# Tuning a nanobody against a RelE/ParE family toxin

The target is a RelE/ParE family toxin from a type II toxin-antitoxin system, in which a protein antitoxin normally keeps the toxin in check. The modelled site lies in its N-terminal half and combines helical surface with neighbouring loops.

Target sequence: MIKNFADTETERLFATGKSRRLPPDILRRVVKRLTQLDAATMVEDLRIPPSNRLEPLGGNRSGQWSVRINDQWRLCFRFVGGDALDVEIVDYH

Starting nanobody (VHH): QLQLVESGGGLVQAGGSLRLSCTASGSYFGYGWFRQGPGKEREFVASIFVIGGFTYYVDSVKGRFTISRDNAKNTLYLQMNSLKSEDTAVYYCAAFTLSEDGIEQHWGKGTRVTVSS

This is the structural model for those sequences.
């Protein structure tokens, strides 16, 4: 289950369905990825479908995972004990 | 077709409590309550996201209002405690759907809440 978000804009999208930061054309994919993340009981559940491109992150984001939204945007999070923490929609440019 | 039906509005004294209900046909990623006071624009009150059950409130109602949802009954609630005269408004149930151009908000017909001093 998703337990918290890393930023207020992601929380606002999740709550109100509006965001000033995120492009409107990715919002359907964002909601789909959040739905998959919330339903996951283990991080490996997110390897399906393969288009998620689940990967562990390194460097400044060590201990986090990402799933792909598109070529530019990813959903980043920590996964602990069946819960997703510090969920954030990140621009990978 | 999306149908949103609010109920539970009425007249209540300041400091009192009221609970609004909304039945929503279909499944959506989120729901909310908005309100329109006399001579004012419609404003956000509270929302709940189906995924994770996260809730958000406008600052003026935080700690007094509670949004909740009963998934089995497809019913959205707004528990309003410690009501003030400035809470007087028509309250609208909303549902959030996805379109090709982003997220759309859909509204019910509204239920009137009047808080007397």
């Amino acid at each position: 289950m998703i337990k918290n978000f890393a930023d207020t804009e992601t929380e606002r999208l999740f709550a109100t369905g509006k965001s000033r930061r995120l492009p409107p054309d990715i919002l359907r994919r964002v909601v789909k990825r959040l739905t998959q993340l919330d339903a996951a009981t283990m991080v490996e559940d997110l390897r399906i479908p393969p288009s998620n491109r689940l990967e562990p992150l390194g460097g400044n984001r060590s201990g986090q995972w990402s799933v792909r939204i598109n070529d530019q945007w990813r959903l980043c999070f920590r996964f602990v004990g069946g819960d997703a923490l510090d969920v954030e929609i990140v621009d990978y440019h | 077709q999306l149908q949103l039906v609010e109920s539970g509005g009425g007249l209540v004294q300041a400091g009192g409590s009221l609970r609004l209900s909304c039945t929503a046909s279909g499944s959506y990623f989120g729901y909310g309550w908005f309100r329109q006071g006399p001579g004012k624009e419609r404003e956000f009150v509270a929302s709940i996201f189906v995924i994770g059950g996260f809730t958000y409130y406008v600052d003026s109602v935080k700690g007094r209002f509670t949004i909740s949802r009963d998934n089995a009954k497809n019913t959205l609630y707004l528990q309003m405690n410690s009501l003030k005269s400035e809470d007087t408004a028509v309250y609208y149930c909303a549902a959030f759907t996805l379109s090709e151009d982003g997220i759309e908000q859909h509204w019910g017909k509204g239920t009137r809440v009047t808080v007397s001093s």

Residues are numbered sequentially along each chain, without an antibody numbering scheme. Every structure and outcome here is computed, with no binding measurements behind it. Each candidate is made from, and compared with, the best design so far, called the parent sequence.

Candidate 1. F49T leaves predicted binding about the same. It trades a large aromatic ring for a small polar side chain in the nanobody's second binding loop, CDR2. Neither version can be placed reliably on the toxin, so there are no contacts to compare, and the start remains the parent sequence.

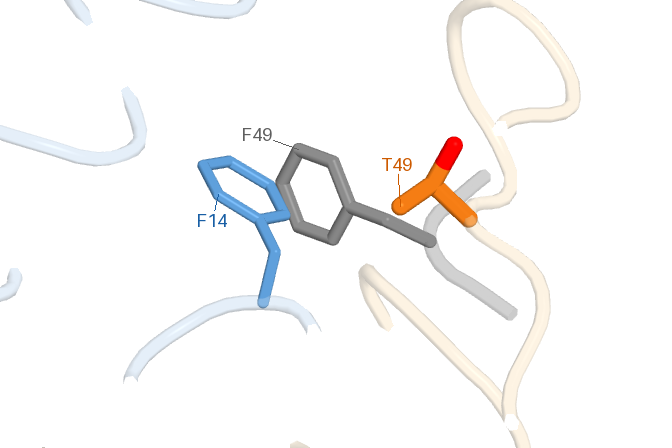
F49T near toxin Phe14, with the old side chain gray, the new one orange and target residues blue, as in all close-ups. Here and below, any dashes link polar atoms that lie close in one sampled model; the text follows the consensus of the predictions, so the two can differ.

Candidate 2. S47F is expected to hurt binding. A small serine at the start of CDR2 becomes a bulky phenylalanine, which may be hard to accommodate. The pose is uncertain both before and after, however, so contacts cannot explain the result. Ser47 stays.

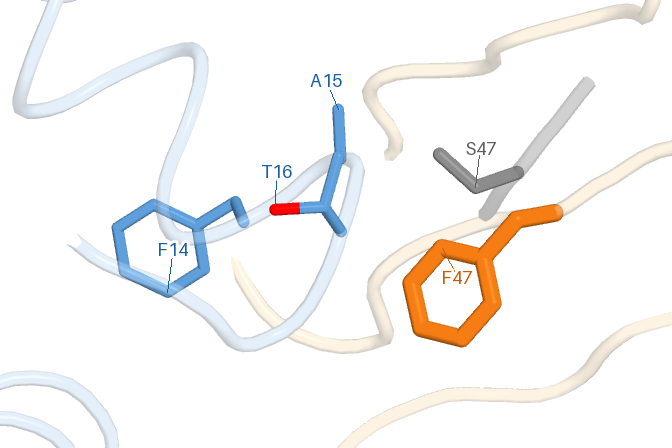
S47F beside toxin Phe14, Ala15 and Thr16.

Candidate 3. F49T+I51A comes out ahead in the prediction. With both CDR2 side chains trimmed, the nanobody now adopts a credible pose, its Thr49 resting on toxin Phe14 and its Ala51 against toxin Met1. The larger residues may have prevented a close approach. Since F49T alone made little difference, I51A appears to matter, either by itself or together with Thr49. Both substitutions enter the parent sequence.

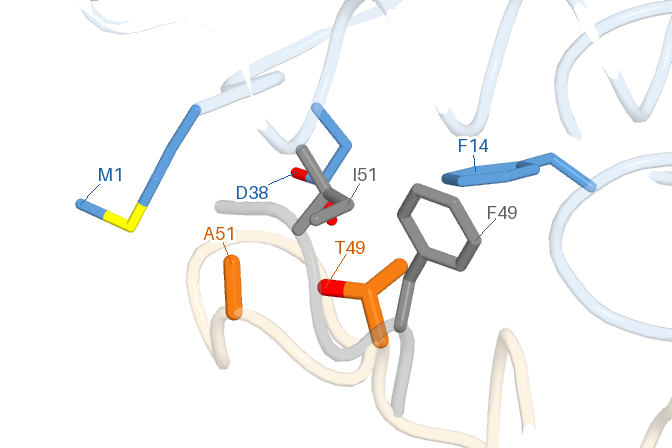
F49T+I51A near toxin Met1, Phe14 and Asp38, with the earlier nanobody overlaid on the candidate's pose.

Candidate 4. With G53Y+Y56H, predicted affinity decreases sharply. In the parent sequence, Gly53 of CDR2 only grazes toxin Met1, Ile2 and Lys3, while Tyr56, just past the loop, lies against toxin Glu11 and Ala15. The candidate has no dependable pose. A tyrosine could crowd the turn, and histidine could cover its patch less well, but the two effects cannot be separated here. Neither is kept.

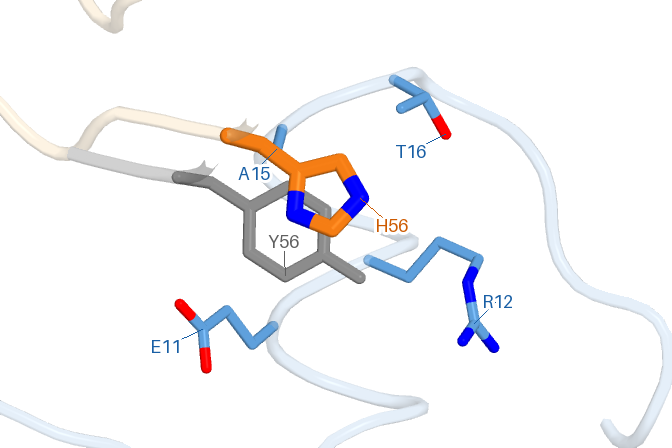
Y56H with toxin Glu11, Arg12, Ala15 and Thr16.

Candidate 5. L98D+I103T is predicted to destabilize the complex severely. Both positions belong to the third binding loop, CDR3, where Leu98 meets toxin Arg28, Val31 and Lys32, and Ile103 meets toxin Gly17, Leu27 and Val31. After the change, the nanobody's placement becomes uncertain. Aspartate might seem a natural partner for arginine and lysine, but their long hydrocarbon stems also offer nonpolar surface. Losing hydrophobic cover around toxin Val31 is a plausible cost, and the pair is dropped.

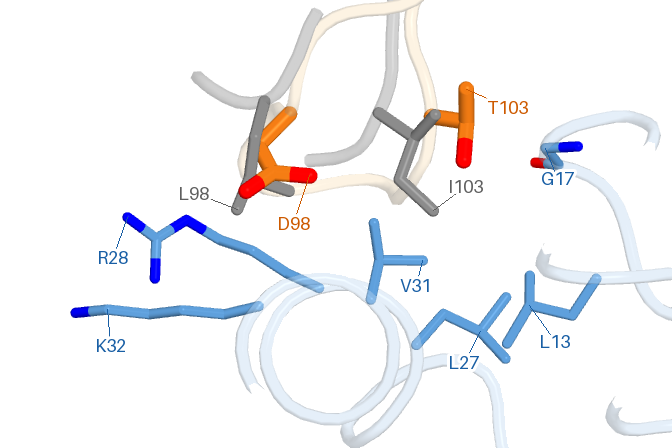
L98D+I103T overlaid on the earlier pose, among toxin Leu13, Gly17, Leu27, Arg28, Val31 and Lys32.

Candidate 6. I103V comes out roughly level in the prediction. Valine is one carbon smaller than isoleucine but still branched and hydrophobic, and it reaches the same toxin residues, Gly17, Leu27 and Val31. With no clear advantage, the parent sequence keeps Ile103.

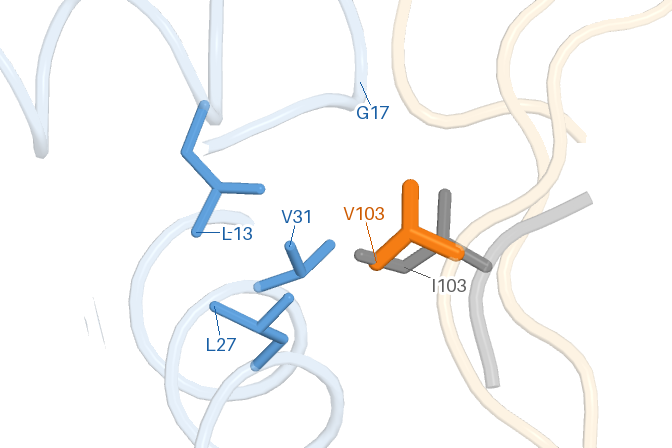
I103V with toxin Leu13, Gly17, Leu27 and Val31.

Candidate 7. Y56N makes predicted binding far weaker. The nanobody loses the ring that lay across toxin Glu11 and Ala15, and no convincing pose remains. This single substitution isolates position 56 and suggests that tyrosine's broad face supplies packing that a short amide cannot. That also fits the result with the smaller histidine in candidate 4. Tyr56 stays.

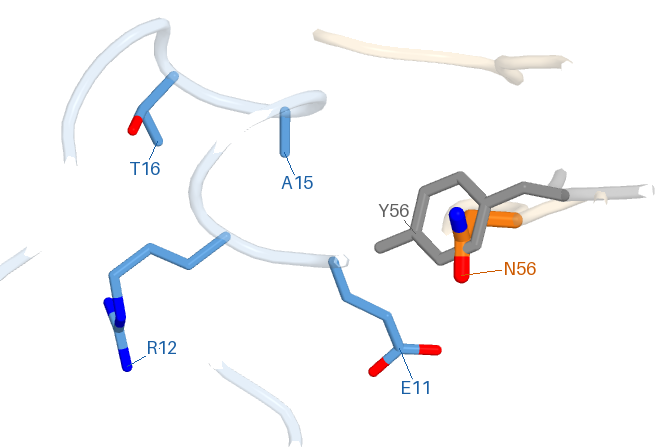
Y56N beside toxin Glu11, Arg12, Ala15 and Thr16.

Candidate 8. F54S makes predicted binding far stronger. Phe54 in CDR2 rested against toxin Phe5, Glu11 and Ala15, whereas serine forms hydrogen bonds to the toxin's Ile2 backbone and to its Asp38. The neighbours adjust too: nanobody Thr49 and the Gly52 backbone gain hydrogen bonds to that same aspartate, and Tyr56 picks up toxin Phe5, although Ala51 loses toxin Met1. Removing the ring seems to let the loop settle around Asp38, whose carboxylate is a good acceptor for hydroxyl and backbone NH groups. F54S is carried forward.

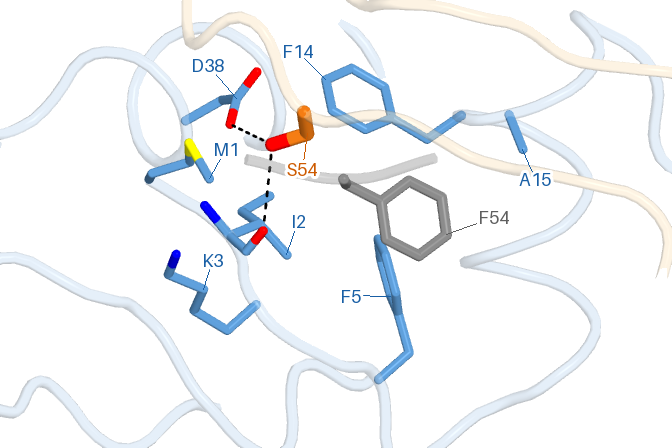
F54S among toxin Met1, Ile2, Lys3, Phe5, Phe14, Ala15 and Asp38.

Candidate 9. I103V, now tried alongside Ser54, is expected to help binding. Valine keeps isoleucine's contacts with toxin Gly17, Leu27 and Val31 and adds Leu13. The same substitution was neutral in candidate 6, so the change in CDR2 may have altered how CDR3 sits. A substitution's value can depend on the rest of the interface. Val103 joins the parent sequence.

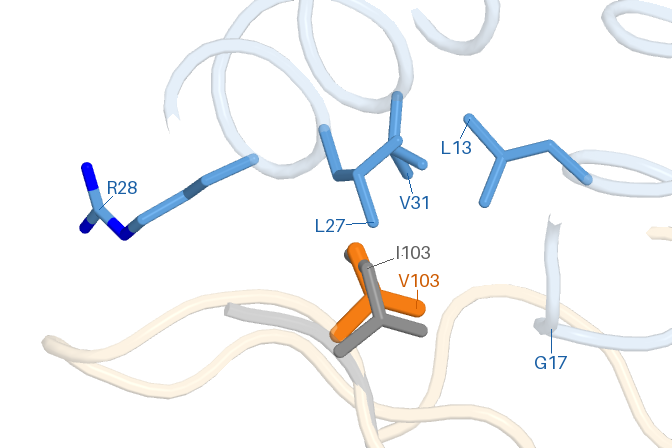
I103V with toxin Leu13, Gly17, Leu27, Arg28 and Val31.

Candidate 10. F29D comes out far behind in the prediction. Phe29, in the nanobody's first binding loop, CDR1, covers toxin Phe14 and Val31, and with aspartate there the complex has no well-defined arrangement. The likely problem is twofold: aromatic packing disappears, and a charge that prefers water faces a nonpolar patch. Phe29 is retained.

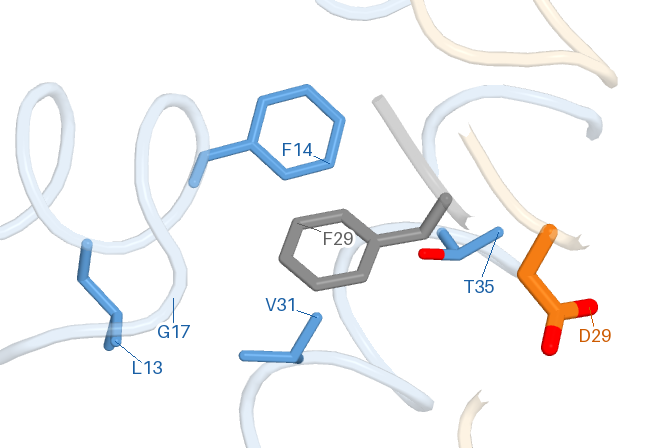
F29D near toxin Leu13, Phe14, Gly17, Val31 and Thr35.

Candidate 11. For L98F, predicted affinity decreases greatly. Phenylalanine touches the same toxin residues as leucine, namely Arg28, Val31 and Lys32, but further along CDR3, Val103 loses toxin Leu13 and Gly17. The larger ring may displace the loop, suggesting that shape matters here as well as hydrophobicity. The parent sequence keeps Leu98.

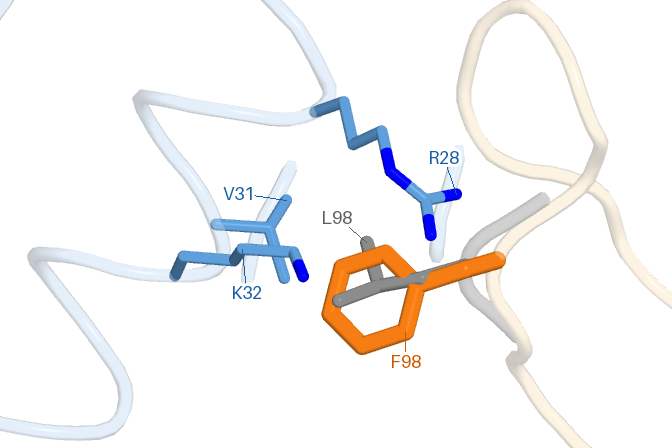
L98F against toxin Arg28, Val31 and Lys32.

Candidate 12. A51T+S99T is predicted to destabilize the complex. In CDR2, Ala51 touched toxin Ala39, while the branched threonine meets toxin Thr35 instead. In CDR3, position 99 keeps its backbone hydrogen bond to toxin Arg28, but Val103 loses toxin Val31. Extra bulk at 51 may shift the fit, though this pair alone cannot assign the blame. The parent sequence is unchanged.

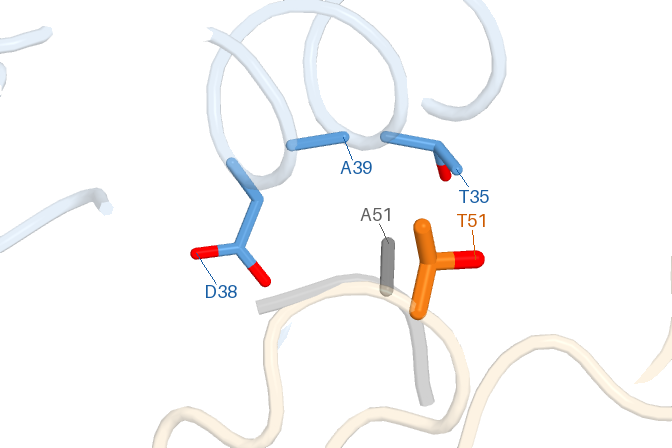
A51T beside toxin Thr35, Asp38 and Ala39.

Candidate 13. S54T+Q105T is expected to hurt binding badly. Nanobody Thr54 still has a hydroxyl, yet it merely brushes toxin Met1, Ile2 and Asp38, without serine's hydrogen bonds. Gln105 in CDR3 had bonded to the toxin's Thr16 backbone and lain along its Gly17 and Lys18; the shorter threonine makes no lasting contact. Nanobody Phe96 also loses toxin Ala15, and Val103 loses toxin Leu13. Branching at 54 and reduced reach at 105 could both contribute, and neither substitution is kept.

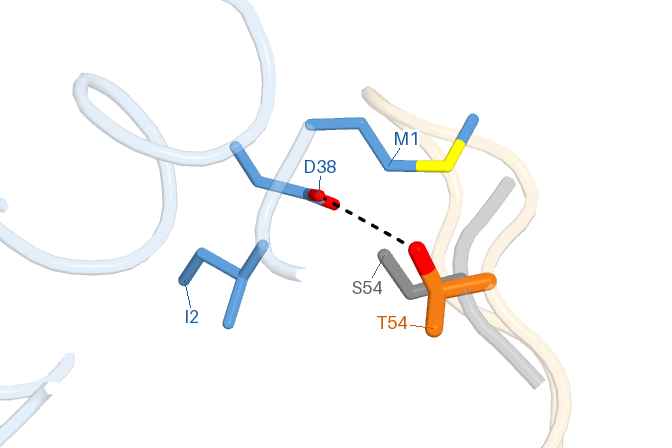
S54T with toxin Met1, Ile2 and Asp38.

Candidate 14. With T49R+E100Q, predicted binding is much weaker. Nanobody Arg49 still touches toxin Phe14 and gains hydrogen bonds to the Leu13 and Phe14 backbones, but gives up threonine's bond to toxin Asp38. Position 100 in CDR3 loses only a marginal contact with toxin Arg28. Elsewhere, nanobody Phe29, Phe96 and Val103 lose toxin Phe14, Gly17 and Leu27, respectively. Accommodating the long arginine may cost more than its new bonds repay, although E100Q could contribute. The pair is discarded.

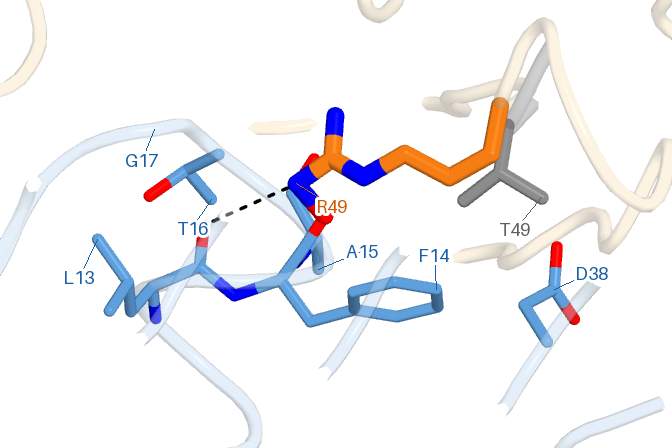
T49R with toxin Leu13 through Gly17 and Asp38.

Candidate 15. S47M+A51F falls far behind in the prediction. In the parent sequence, Ser47 forms a hydrogen bond to the toxin's Ala15 backbone and Ala51 sits against toxin Ala39. With both enlarged, the nanobody cannot be placed reliably. Crowding at either position would fit the earlier candidates with Phe47 or Thr51, and both small residues stay.

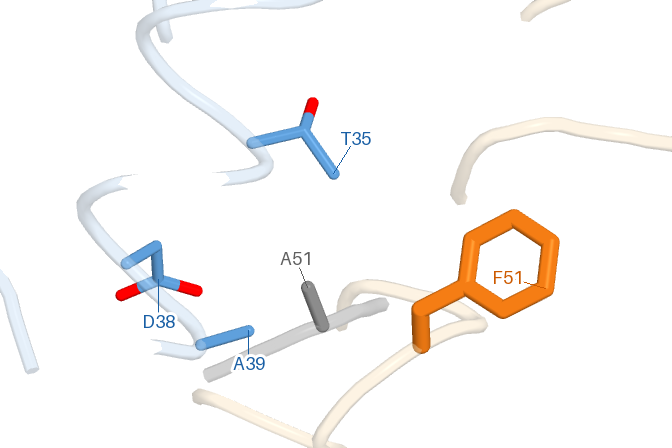
A51F near toxin Thr35, Asp38 and Ala39.

Candidate 16. With Y31I+S99T, predicted affinity increases. Position 31, by CDR1, has no persistent toxin contact as either tyrosine or isoleucine. Nanobody Thr99 preserves the backbone hydrogen bond to toxin Arg28, while Val103 loses toxin Val31, so the contacts do not explain the gain. A change in the nanobody's internal packing is possible. S99T also appeared in candidate 12, but it is never tested alone, and the credit belongs to the pair. Both are carried forward.

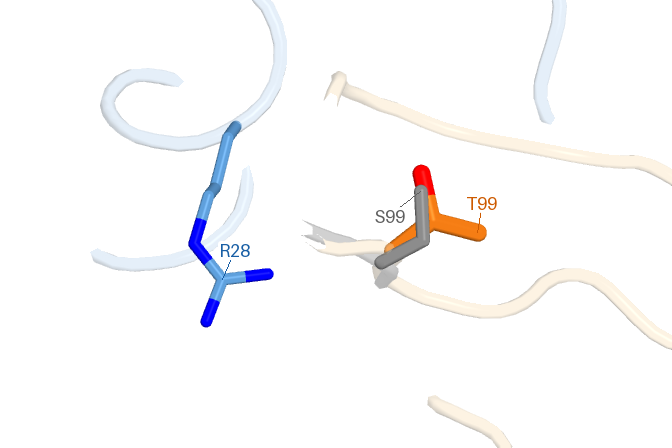
S99T beside toxin Arg28.

Candidate 16 is the best design overall. It carries Y31I+F49T+I51A+F54S+S99T+I103V, has a confidently modelled interface, and comes out far ahead of the start in the prediction.

Final sequence: QLQLVESGGGLVQAGGSLRLSCTASGSYFGIGWFRQGPGKEREFVASITVAGGSTYYVDSVKGRFTISRDNAKNTLYLQMNSLKSEDTAVYYCAAFTLTEDGVEQHWGKGTRVTVSS

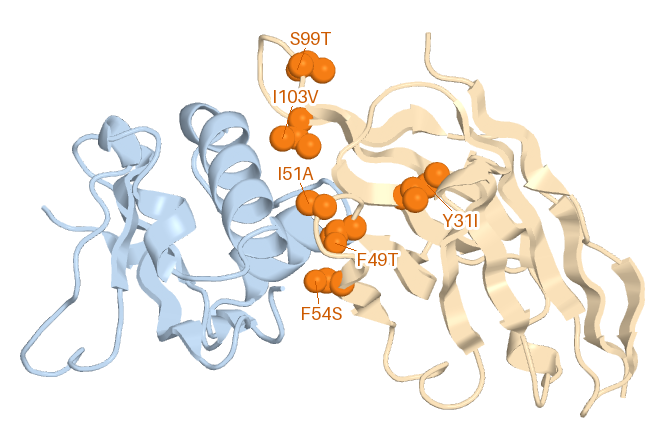
The final complex, with the toxin pale blue, the nanobody pale orange and side chains that differ from the start as orange spheres.

Against this toxin, the predictions favor a compact CDR2 rich in hydrogen bonds. Nanobody Thr49, Ser54 and the Gly52 backbone converge on toxin Asp38, Ser47 bonds to the toxin's Ala15 backbone, and position 51 does best as a small alanine. Aromatic side chains are favored on either side, with nanobody Phe29 over toxin Phe14 and Val31, and Tyr56 over toxin Phe5, Glu11 and Ala15. Nanobody Phe34, Phe44 and Phe96 also gather around toxin Thr16, though no candidate varies them.

In CDR3, the modelled interface prefers modest aliphatic side chains: Leu98 against toxin Arg28, Val31 and Lys32, and Val103 against toxin Leu13, Gly17 and Leu27. Nanobody position 99 contributes through its backbone, while Gln105 has the length to reach the toxin's Thr16 backbone. The predictions argue against small polar replacements at nanobody positions 29 and 56 and against an aromatic ring at 54 or 98. With less certainty, since most of the evidence comes from paired substitutions, they also discourage bulk at 47, 49 and 51 and polar residues at 98 and 103.